Designing an antibody Fv against RegX3

The target was the sensory transduction protein RegX3 from Bacillota, a response regulator of the kind used in bacterial two-component signalling.

Target sequence: MKELLSRVNALIRRAYGQTEDKQLSFGGIVINTATRTVTRNGEKVMLAQREFDLLVYLCRNRNTAIPKEKLLSEVWGAFSEVEPSTLTVHIRWLREKLEDDPASPKYIKTVWRLGYMLEVDE

Starting Fv, heavy and light variable domains: VH: EVKLQESGPSLVKPSQTLSLTCSVTGDSITKREWSWIRQFPGNRLEYMGFVNYTGSTGYNPSLKSRISITRDTSKNQYYLDLNSVTTEDTAVYYCANGMGTYWGQGTTVTVSS VL: DIELTQSPATLSVTPGNSVSISCRASQSLLSDDGLHSLFWYQQKSHESPRLLIKYAKTLLSGIPSRFSGSGSGTDFTLSINSVETEDLAVYFCQQRKEDLATFGGGTKLEIK

Co-folded model of the target and the binder:
């Protein structure tokens, strides 16, 4: 199953000549959006579906603070009835998996009264 | 470099409106949140309120309907209006960004007849 | 409203010694994102406040490493190792758990 899906994905990449950001990276973290995989310093990191989606959204909007309501609507859907605490818990889980010190994050920053930002040097 | 500078009267009579201006240079005021903080004699700090990057505001309930914070994006300034002042409003008034990393030098306002 | 109680109100210290300043919150400052919304400021005479520490323990750029923050829940500490004469100031904690911040009453650090 995994090998078949990998072969199908490779054929799709060749056939369509993608201009999308298929690989995103920051601080030793590499995100492959086509395979939905994440590595940290070369080691695989297992993310749940919404953790991955949230990470990708923040990374594509790096160095931009995103309001909580917009993160909820873009990641969970504009008409979802997900509680705001779902977002904050997912931020905590991402920090636990990707930050050297989750209590003093280097990348996944809280922006008081607004939301969150992936902050990286460019 | 972001810089903030308060301006306005140093003396206001009781029952009048205290009006202060914060002039911001080095960045557009639409890109950050901005706050007013005051410091009473005896060092106590009070957070008065904020205006966010969309122009929405939040105010300290202790100031109730007496406070208004507005901004003028064309002048890169934001403002404090405090109505019906009393001698208890005598303080040093600071403008600052929302994160508290940039502060003005403060302006002393005395409310006295 | 979240109240912050700082202690002691005043400290006197000989340069080179270490000090700790306590801040106690009336309710937990831990948010679901795993951070404690507790901040520390330094204010020297005739100056505006200067942010030292964000989120309980993260030192701002340019702040000397002799400053550190610790604590969790309702109890927080600002520590200054090997105090220098330039550290003469009033120190404030601030909570940002809610949209409107509150400050502690301040701790005056005097240098002997």
């Amino acid at each position: 199953m995994k090998e078949l899906l990998s072969r199908v994905n490779a054929l799709i990449r060749r056939a369509y000549g993608q201009t999308e950001d298929k690989q995103l990276s920051f601080g030793g973290i590499v995100i492959n959006t086509a395979t939905r995989t994440v590595t940290r310093n070369g080691e695989k990191v297992m993310l749940a579906q919404r953790e991955f989606d949230l990470l990708v959204y923040l990374c594509r909007n790096r160095n931009t603070a995103i309001p909580k309501e917009k993160l909820l609507s873009e990641v969970w859907g504009a008409f979802s009835e997900v509680e705001p605490s779902t977002l904050t818990v997912h931020i905590r889980w991402l920090r636990e998996k990707l930050e050297d010190d989750p209590a003093s994050p280097k990348y996944i920053k809280t922006v008081w009264r607004l939301g969150y930002m992936l902050e990286v040097d460019e | 470099e972001v810089k903030l500078q308060e301006s306005g009267p140093s003396l206001v009579k009781p029952s009048q409106t205290l009006s202060l201006t914060c002039s911001v240079t080095g960045d557009s005021i639409t890109k950050r949140e901005w706050s007013w903080i005051r410091q009473f004699p005896g060092n106590r700090l009070e957070y008065m309120g904020f205006v966010n990057y969309t122009g929405s505001t939040g105010y300290n309930p202790s100031l109730k309907s007496r406070i208004s914070i507005t901004r003028d994006t064309s002048k890169n300034q934001y403002y404090l209006d405090l109505n019906s002042v009393t001698t208890e409003d005598t303080a040093v008034y600071y403008c600052a960004n929302g994160m508290g990393t940039y502060w003005g030098q403060g302006t002393t306002v005395t409310v006295s007849s | 409203d979240i109240e912050l109680t700082q202690s002691p109100a005043t400290l006197s210290v000989t340069p080179g010694n270490s000090v700790s300043i306590s801040c106690r919150a009336s309710q937990s400052l831990l948010s679901d994102d795993g951070l404690h919304s507790l901040f520390w400021y330094q204010q020297k005479s005739h100056e505006s406040p200067r942010l030292l520490i964000k989120y309980a323990k993260t030192l701002l750029s340019g702040i000397p490493s002799r400053f550190s923050g610790s604590g969790s829940g309702t109890d927080f500490t600002l520590s200054i190792n090997s105090v220098e004469t330039e550290d003469l100031a009033v120190y404030f904690c601030q909570q940002r758990k809610e949209d409107l911040a509150t400050f502690g009453g301040g701790t005056k650090l005097e240098i002997k």

The site on the target comprised a helix running through S85, T88, I91, R92 and R95, a loop from D101 to P105, and a stretch from T110 to Y116 where strands flank a turn bearing W112 and R113. Binder residues are always marked heavy or light below, and the rest belong to the target. Numbering is sequential along each chain, with no antibody scheme applied.

Every complex was a predicted structure, and every effect on binding was computed from such structures rather than measured. Each candidate was compared with its parent, the best design up to that point.

Candidate 1. The binder was altered by light D33S, and its predicted grip on the target loosened. In CDR-L1, the aspartate had formed a salt bridge and a backbone hydrogen bond with R95, hydrogen bonded to T110 and Y116, and packed against I91 and Y116. With serine, the complex could not be modelled reliably. A short, neutral hydroxyl probably could not replace a carboxylate that served several partners at once.

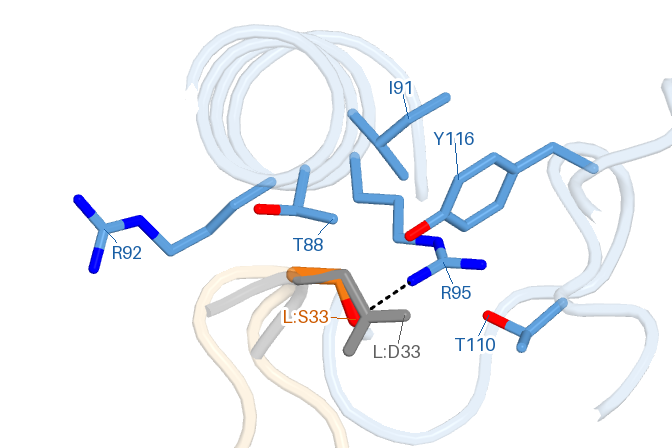
Light D33S with target I91, R95, T110 and Y116, showing the old side chain in gray, the new one in orange and target residues in blue. Only one of the repeated predictions is pictured each time, with dashes for its possible hydrogen bonds; the text goes by what most predictions agree on, which may be fewer bonds.

Candidate 2. Heavy Y53F versus the parent came out about equivalent in predicted binding. This CDR-H2 tyrosine had packed against L114, and phenylalanine did the same. The ring appeared to supply the useful contact with the nonpolar leucine, while the hydroxyl added little. With no clear gain, the tyrosine stayed.

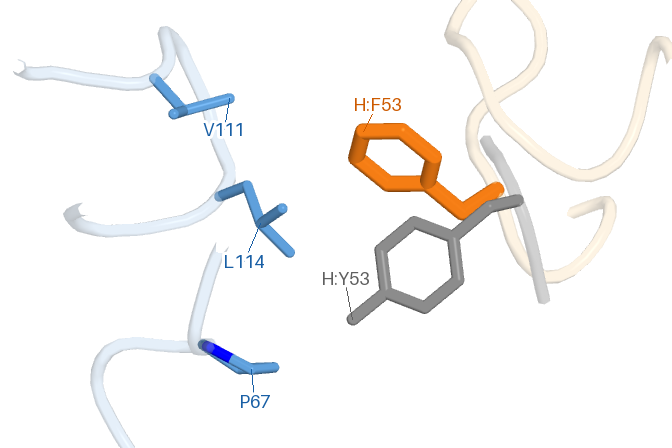
Heavy Y53F beside target P67, V111 and L114.

Candidate 3. Once light A101L was in the sequence, predicted affinity was lower. Both alanine and leucine at this CDR-L3 position lay against W112, but the neighbours suffered: light E98 lost its backbone hydrogen bond to W112, and light D99 no longer packed against R113. The extra bulk may have nudged the loop away from the target's turn. A larger hydrophobic group need not help where a methyl already fits.

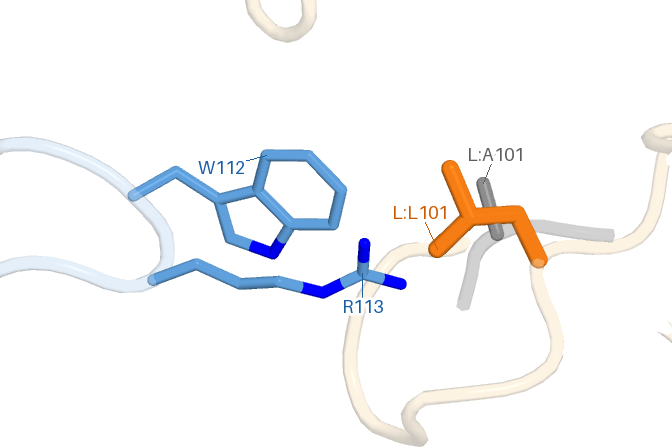
Light A101L with target W112 and R113.

Candidate 4. The light R96K variant was expected to bind far more weakly than the parent. The CDR-L3 arginine had rested against W112 and made a backbone hydrogen bond to it, whereas the lysine variant yielded no dependable binding pose. Since lysine kept the positive charge, the result suggested a need for arginine's longer reach or its flat guanidinium group, which generally pairs well with aromatic rings.

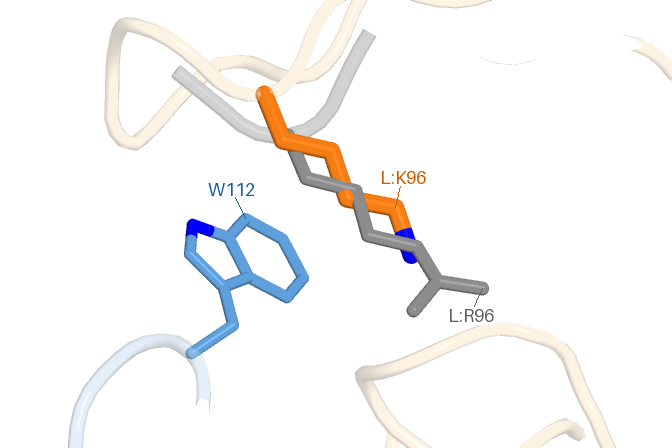
Light R96K next to target W112.

Candidate 5. The predicted affinity conferred by light K57M roughly equalled that of the parent. In CDR-L2, lysine had formed a salt bridge with D101 and packed against A103 and S104. Methionine retained only the A103 contact, at no evident cost. Salt bridges exposed to water often contribute little net energy, which may have been the case here. The change was not adopted.

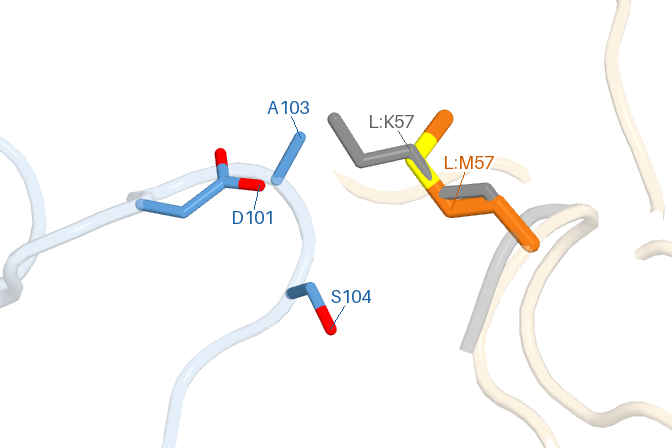
Light K57M with target D101, A103 and S104.

Candidate 6. Introduced into the binder, light Y55T compromised the predicted affinity. The CDR-L2 tyrosine had lain against T110, and with threonine in its place the Fv could not be positioned on the target with confidence. Threonine kept a hydroxyl but lacked the ring's length and broad face, so it probably left this part of the strand uncovered.

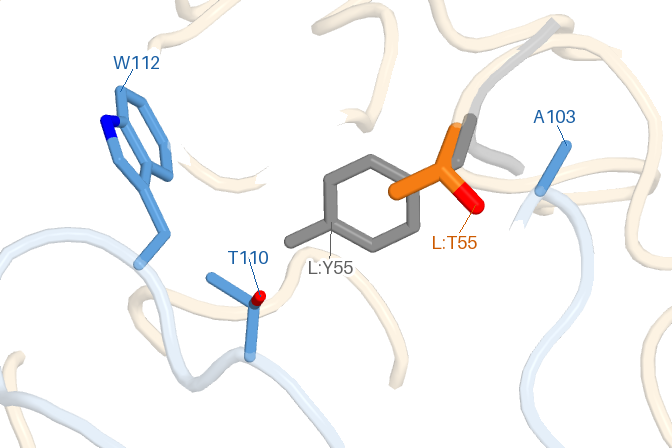
Light Y55T near target A103, T110 and W112.

Candidate 7. The binder was altered by light D32Q, which tightened its modelled grip. The CDR-L1 aspartate had only grazed S85, T88, V89 and R92 on the target helix. Glutamine packed against T88 and made a backbone hydrogen bond with R92. Its extra methylene probably helped the loop settle on the helix, and little was sacrificed because the aspartate had formed no salt bridge with R92. This candidate became the parent.

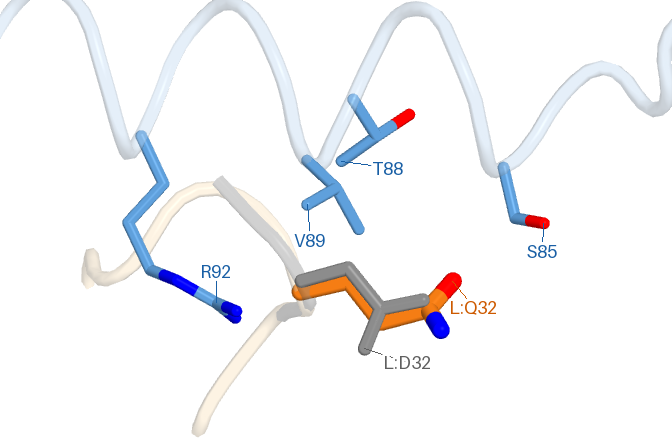
Light D32Q with target S85, T88, V89 and R92.

Candidate 8. Light G34R versus the new parent was far weaker in predicted binding. This CDR-L1 glycine had made only glancing contact with R92, yet the arginine variant gave no trustworthy complex. A large positive side chain could have crowded or repelled R92, or the loop may have needed a backbone conformation that glycine adopts easily. This single change could not separate those explanations.

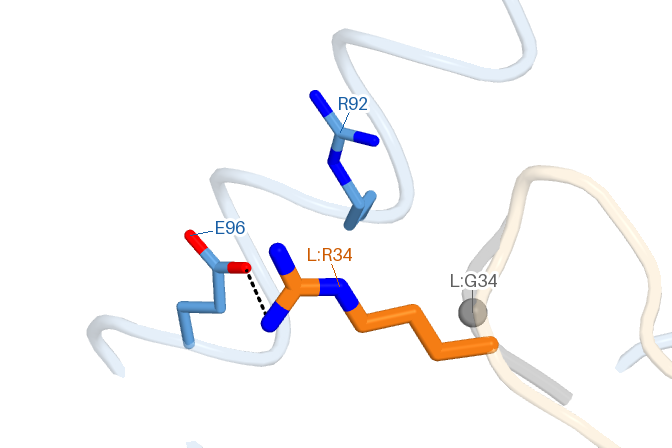
Light G34R near target R92 and E96.

Candidate 9. Once light K57P was in the sequence, predicted affinity was essentially unchanged. Proline gave up the lysine's salt bridge with D101 and its packing against S104, and merely brushed A103. Taken with the methionine result, this suggested that the position depended little on charge or side-chain length. Lysine was retained, as proline offered no advantage.

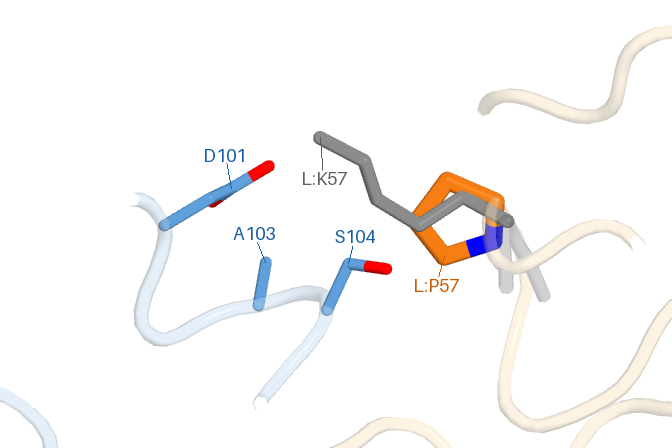
Light K57P beside target D101, A103 and S104.

Candidate 10. The heavy M99Q variant was expected to bind far more tightly than the parent. Methionine in CDR-H3 had made no consistent contact with the target. Glutamine packed against W112 and hydrogen bonded to its backbone. The side chains are similar in size, but the amide can pair with a peptide group far better than a thioether can, which plausibly explained the gain. This candidate, also carrying light D32Q, became the parent.

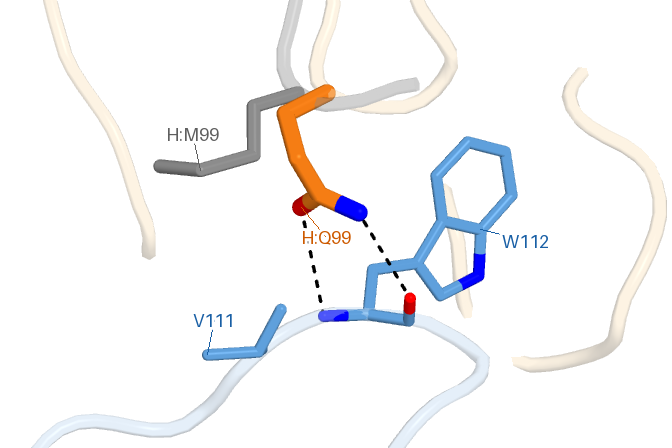
Heavy M99Q with target V111 and W112.

Candidate 11. The predicted affinity conferred by light Y55W about matched that of the parent. Tryptophan preserved the tyrosine's packing against T110 and also reached W112, while heavy Q99 stopped packing against W112. The gain and loss may have cancelled. Unlike threonine, another large aromatic residue was tolerated here, although tyrosine remained in the parent.

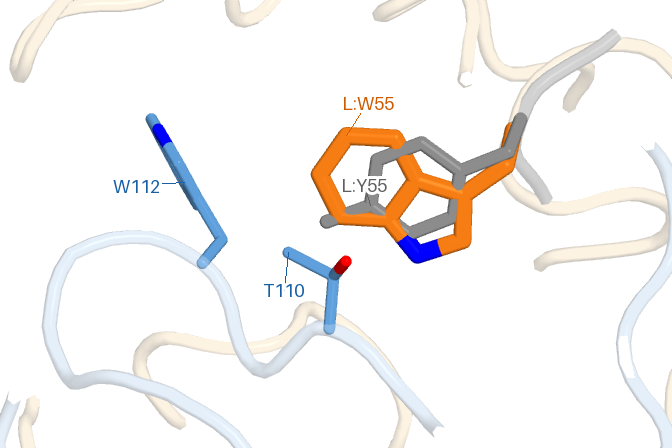
Light Y55W with target T110 and W112.

Candidate 12. Introduced into the binder, light R96L severely compromised the predicted affinity. Leucine kept both the packing and the backbone hydrogen bond that arginine had made with W112, so the differences lay nearby. Heavy Y47 lost its packing against W112, and heavy Q99 and light E98 lost their hydrogen bonds to that residue's region of the turn, although heavy E33 gained contact with W112. Arginine therefore seemed to help seat the tryptophan among residues from both chains.

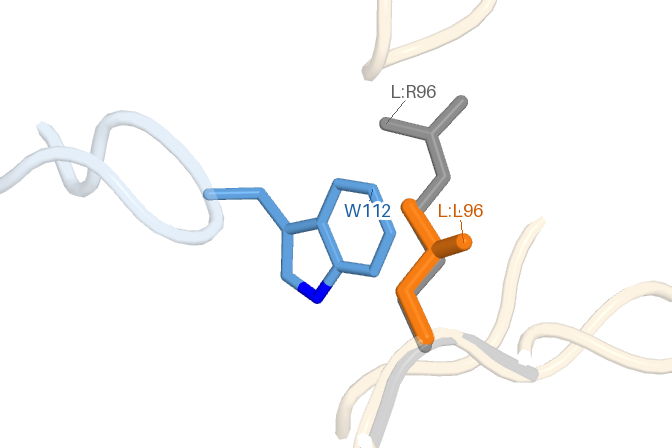
Light R96L next to target W112.

Candidate 13. The binder was altered by light D33W, and its predicted grip loosened greatly. In this parent, the aspartate had packed against T88 and Y116 while keeping its polar bonds to R95, T110 and Y116. No credible pose emerged with tryptophan, which lacked the charge and was probably too bulky. With both a smaller and a larger neutral residue faring poorly, the site appeared to favor a compact carboxylate.

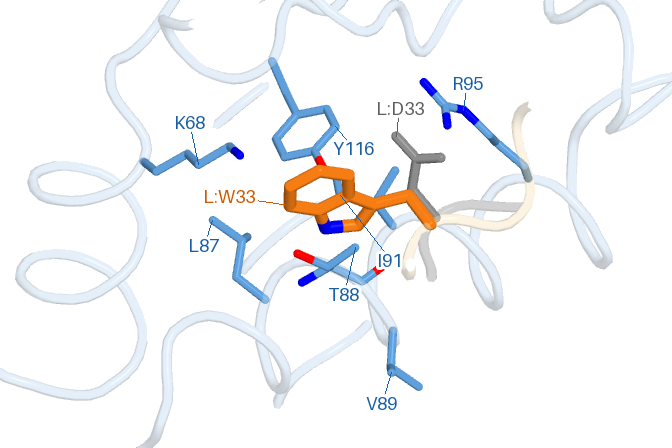
Light D33W laid onto the parent's pose, with target T88, I91, R95 and Y116 among the residues drawn.

Candidate 14. Light T58S versus the parent was about equivalent in computed binding. Serine preserved the hydrogen bond that this CDR-L2 threonine had made to S104, although neighbouring light K57 ceased to pack against S104. The shared hydroxyl seemed sufficient, and the methyl group dispensable. The parent kept its threonine.

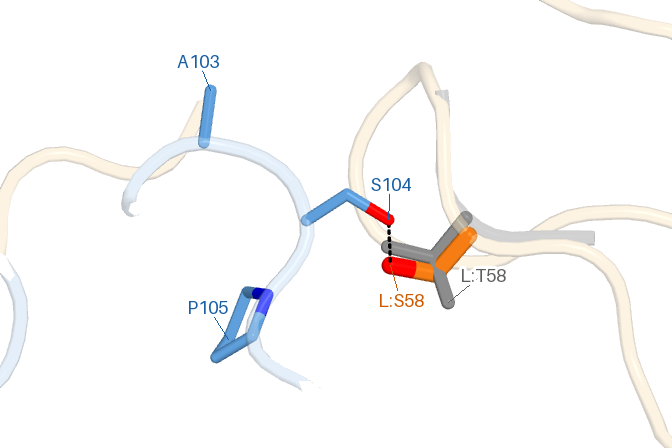
Light T58S with target A103, S104 and P105.

Candidate 15. Once light Y55D was in the sequence, predicted affinity was lower. Aspartate lost the tyrosine's packing against T110 and only skimmed A103. Across this position, both short polar replacements had weakened predicted binding while tryptophan had maintained it, which pointed to a need for a large side chain able to reach T110.

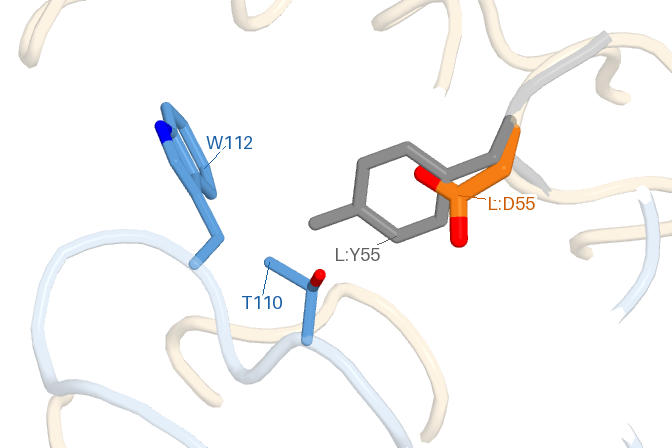
Light Y55D near target T110 and W112.

Candidate 16. The light R96K variant, now made in the parent carrying both glutamines, was expected to bind far more weakly. This time a pose was obtained, with lysine retaining the packing and backbone hydrogen bond at W112. However, heavy Y47 lost its packing against W112, and heavy Q99 lost both its packing and its hydrogen bond there. A new salt bridge between light D99 and R113 did not compensate. As with leucine, keeping the position's own contacts apparently failed to preserve the arrangement around them.

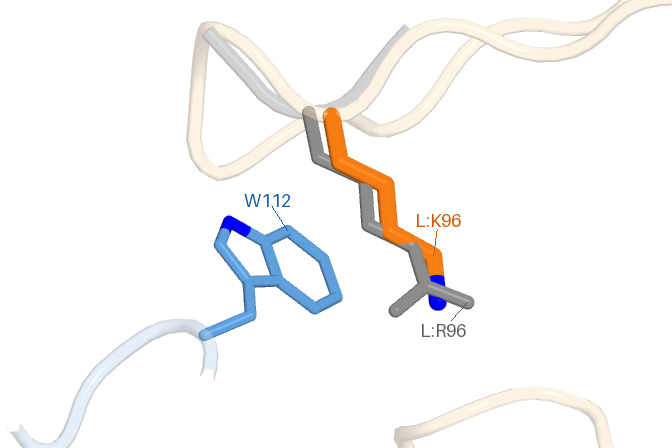
Light R96K beside target W112.

The best design overall was candidate 10, carrying light D32Q + heavy M99Q. It was predicted to bind far better than the starting Fv, and its interface was modelled with confidence.

Final sequences: VH: EVKLQESGPSLVKPSQTLSLTCSVTGDSITKREWSWIRQFPGNRLEYMGFVNYTGSTGYNPSLKSRISITRDTSKNQYYLDLNSVTTEDTAVYYCANGQGTYWGQGTTVTVSS VL: DIELTQSPATLSVTPGNSVSISCRASQSLLSQDGLHSLFWYQQKSHESPRLLIKYAKTLLSGIPSRFSGSGSGTDFTLSINSVETEDLAVYFCQQRKEDLATFGGGTKLEIK

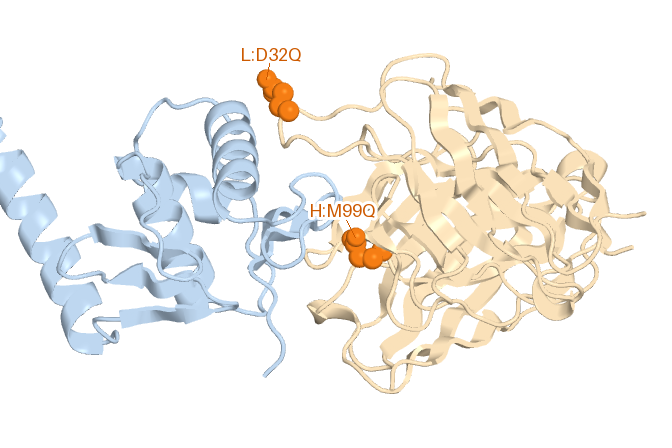
The whole final complex, with the target in pale blue, the binder in pale orange and the side chains that differ from the start as orange spheres.

The predictions favored a binder that enclosed the target's W112 turn with both chains. That called for arginine at light 96, a small alanine at light 101 and a glutamine amide at heavy 99 to meet the target backbone. Heavy Y47, E33 and F50 engaged the same turn, with heavy E33 forming a salt bridge to R113, but these positions were never varied.

Along the helix and adjoining strands, the models favored aspartate at light 33 to join R95, T110 and Y116, glutamine at light 32 against T88, glycine over arginine at light 34, and a large aromatic ring at light 55 over T110. Other positions were more permissive: heavy 53 accepted tyrosine or phenylalanine, light 58 accepted threonine or serine, and light 57 could forgo its salt bridge.

The predictions argued against removing the light 33 carboxylate, shrinking light 55, adding bulk at light 34 or 101, and replacing light R96, even with lysine. Both predicted gains came from placing glutamine where the original residue had made little or no contact, while leaving the established contacts around W112 and R95 in place.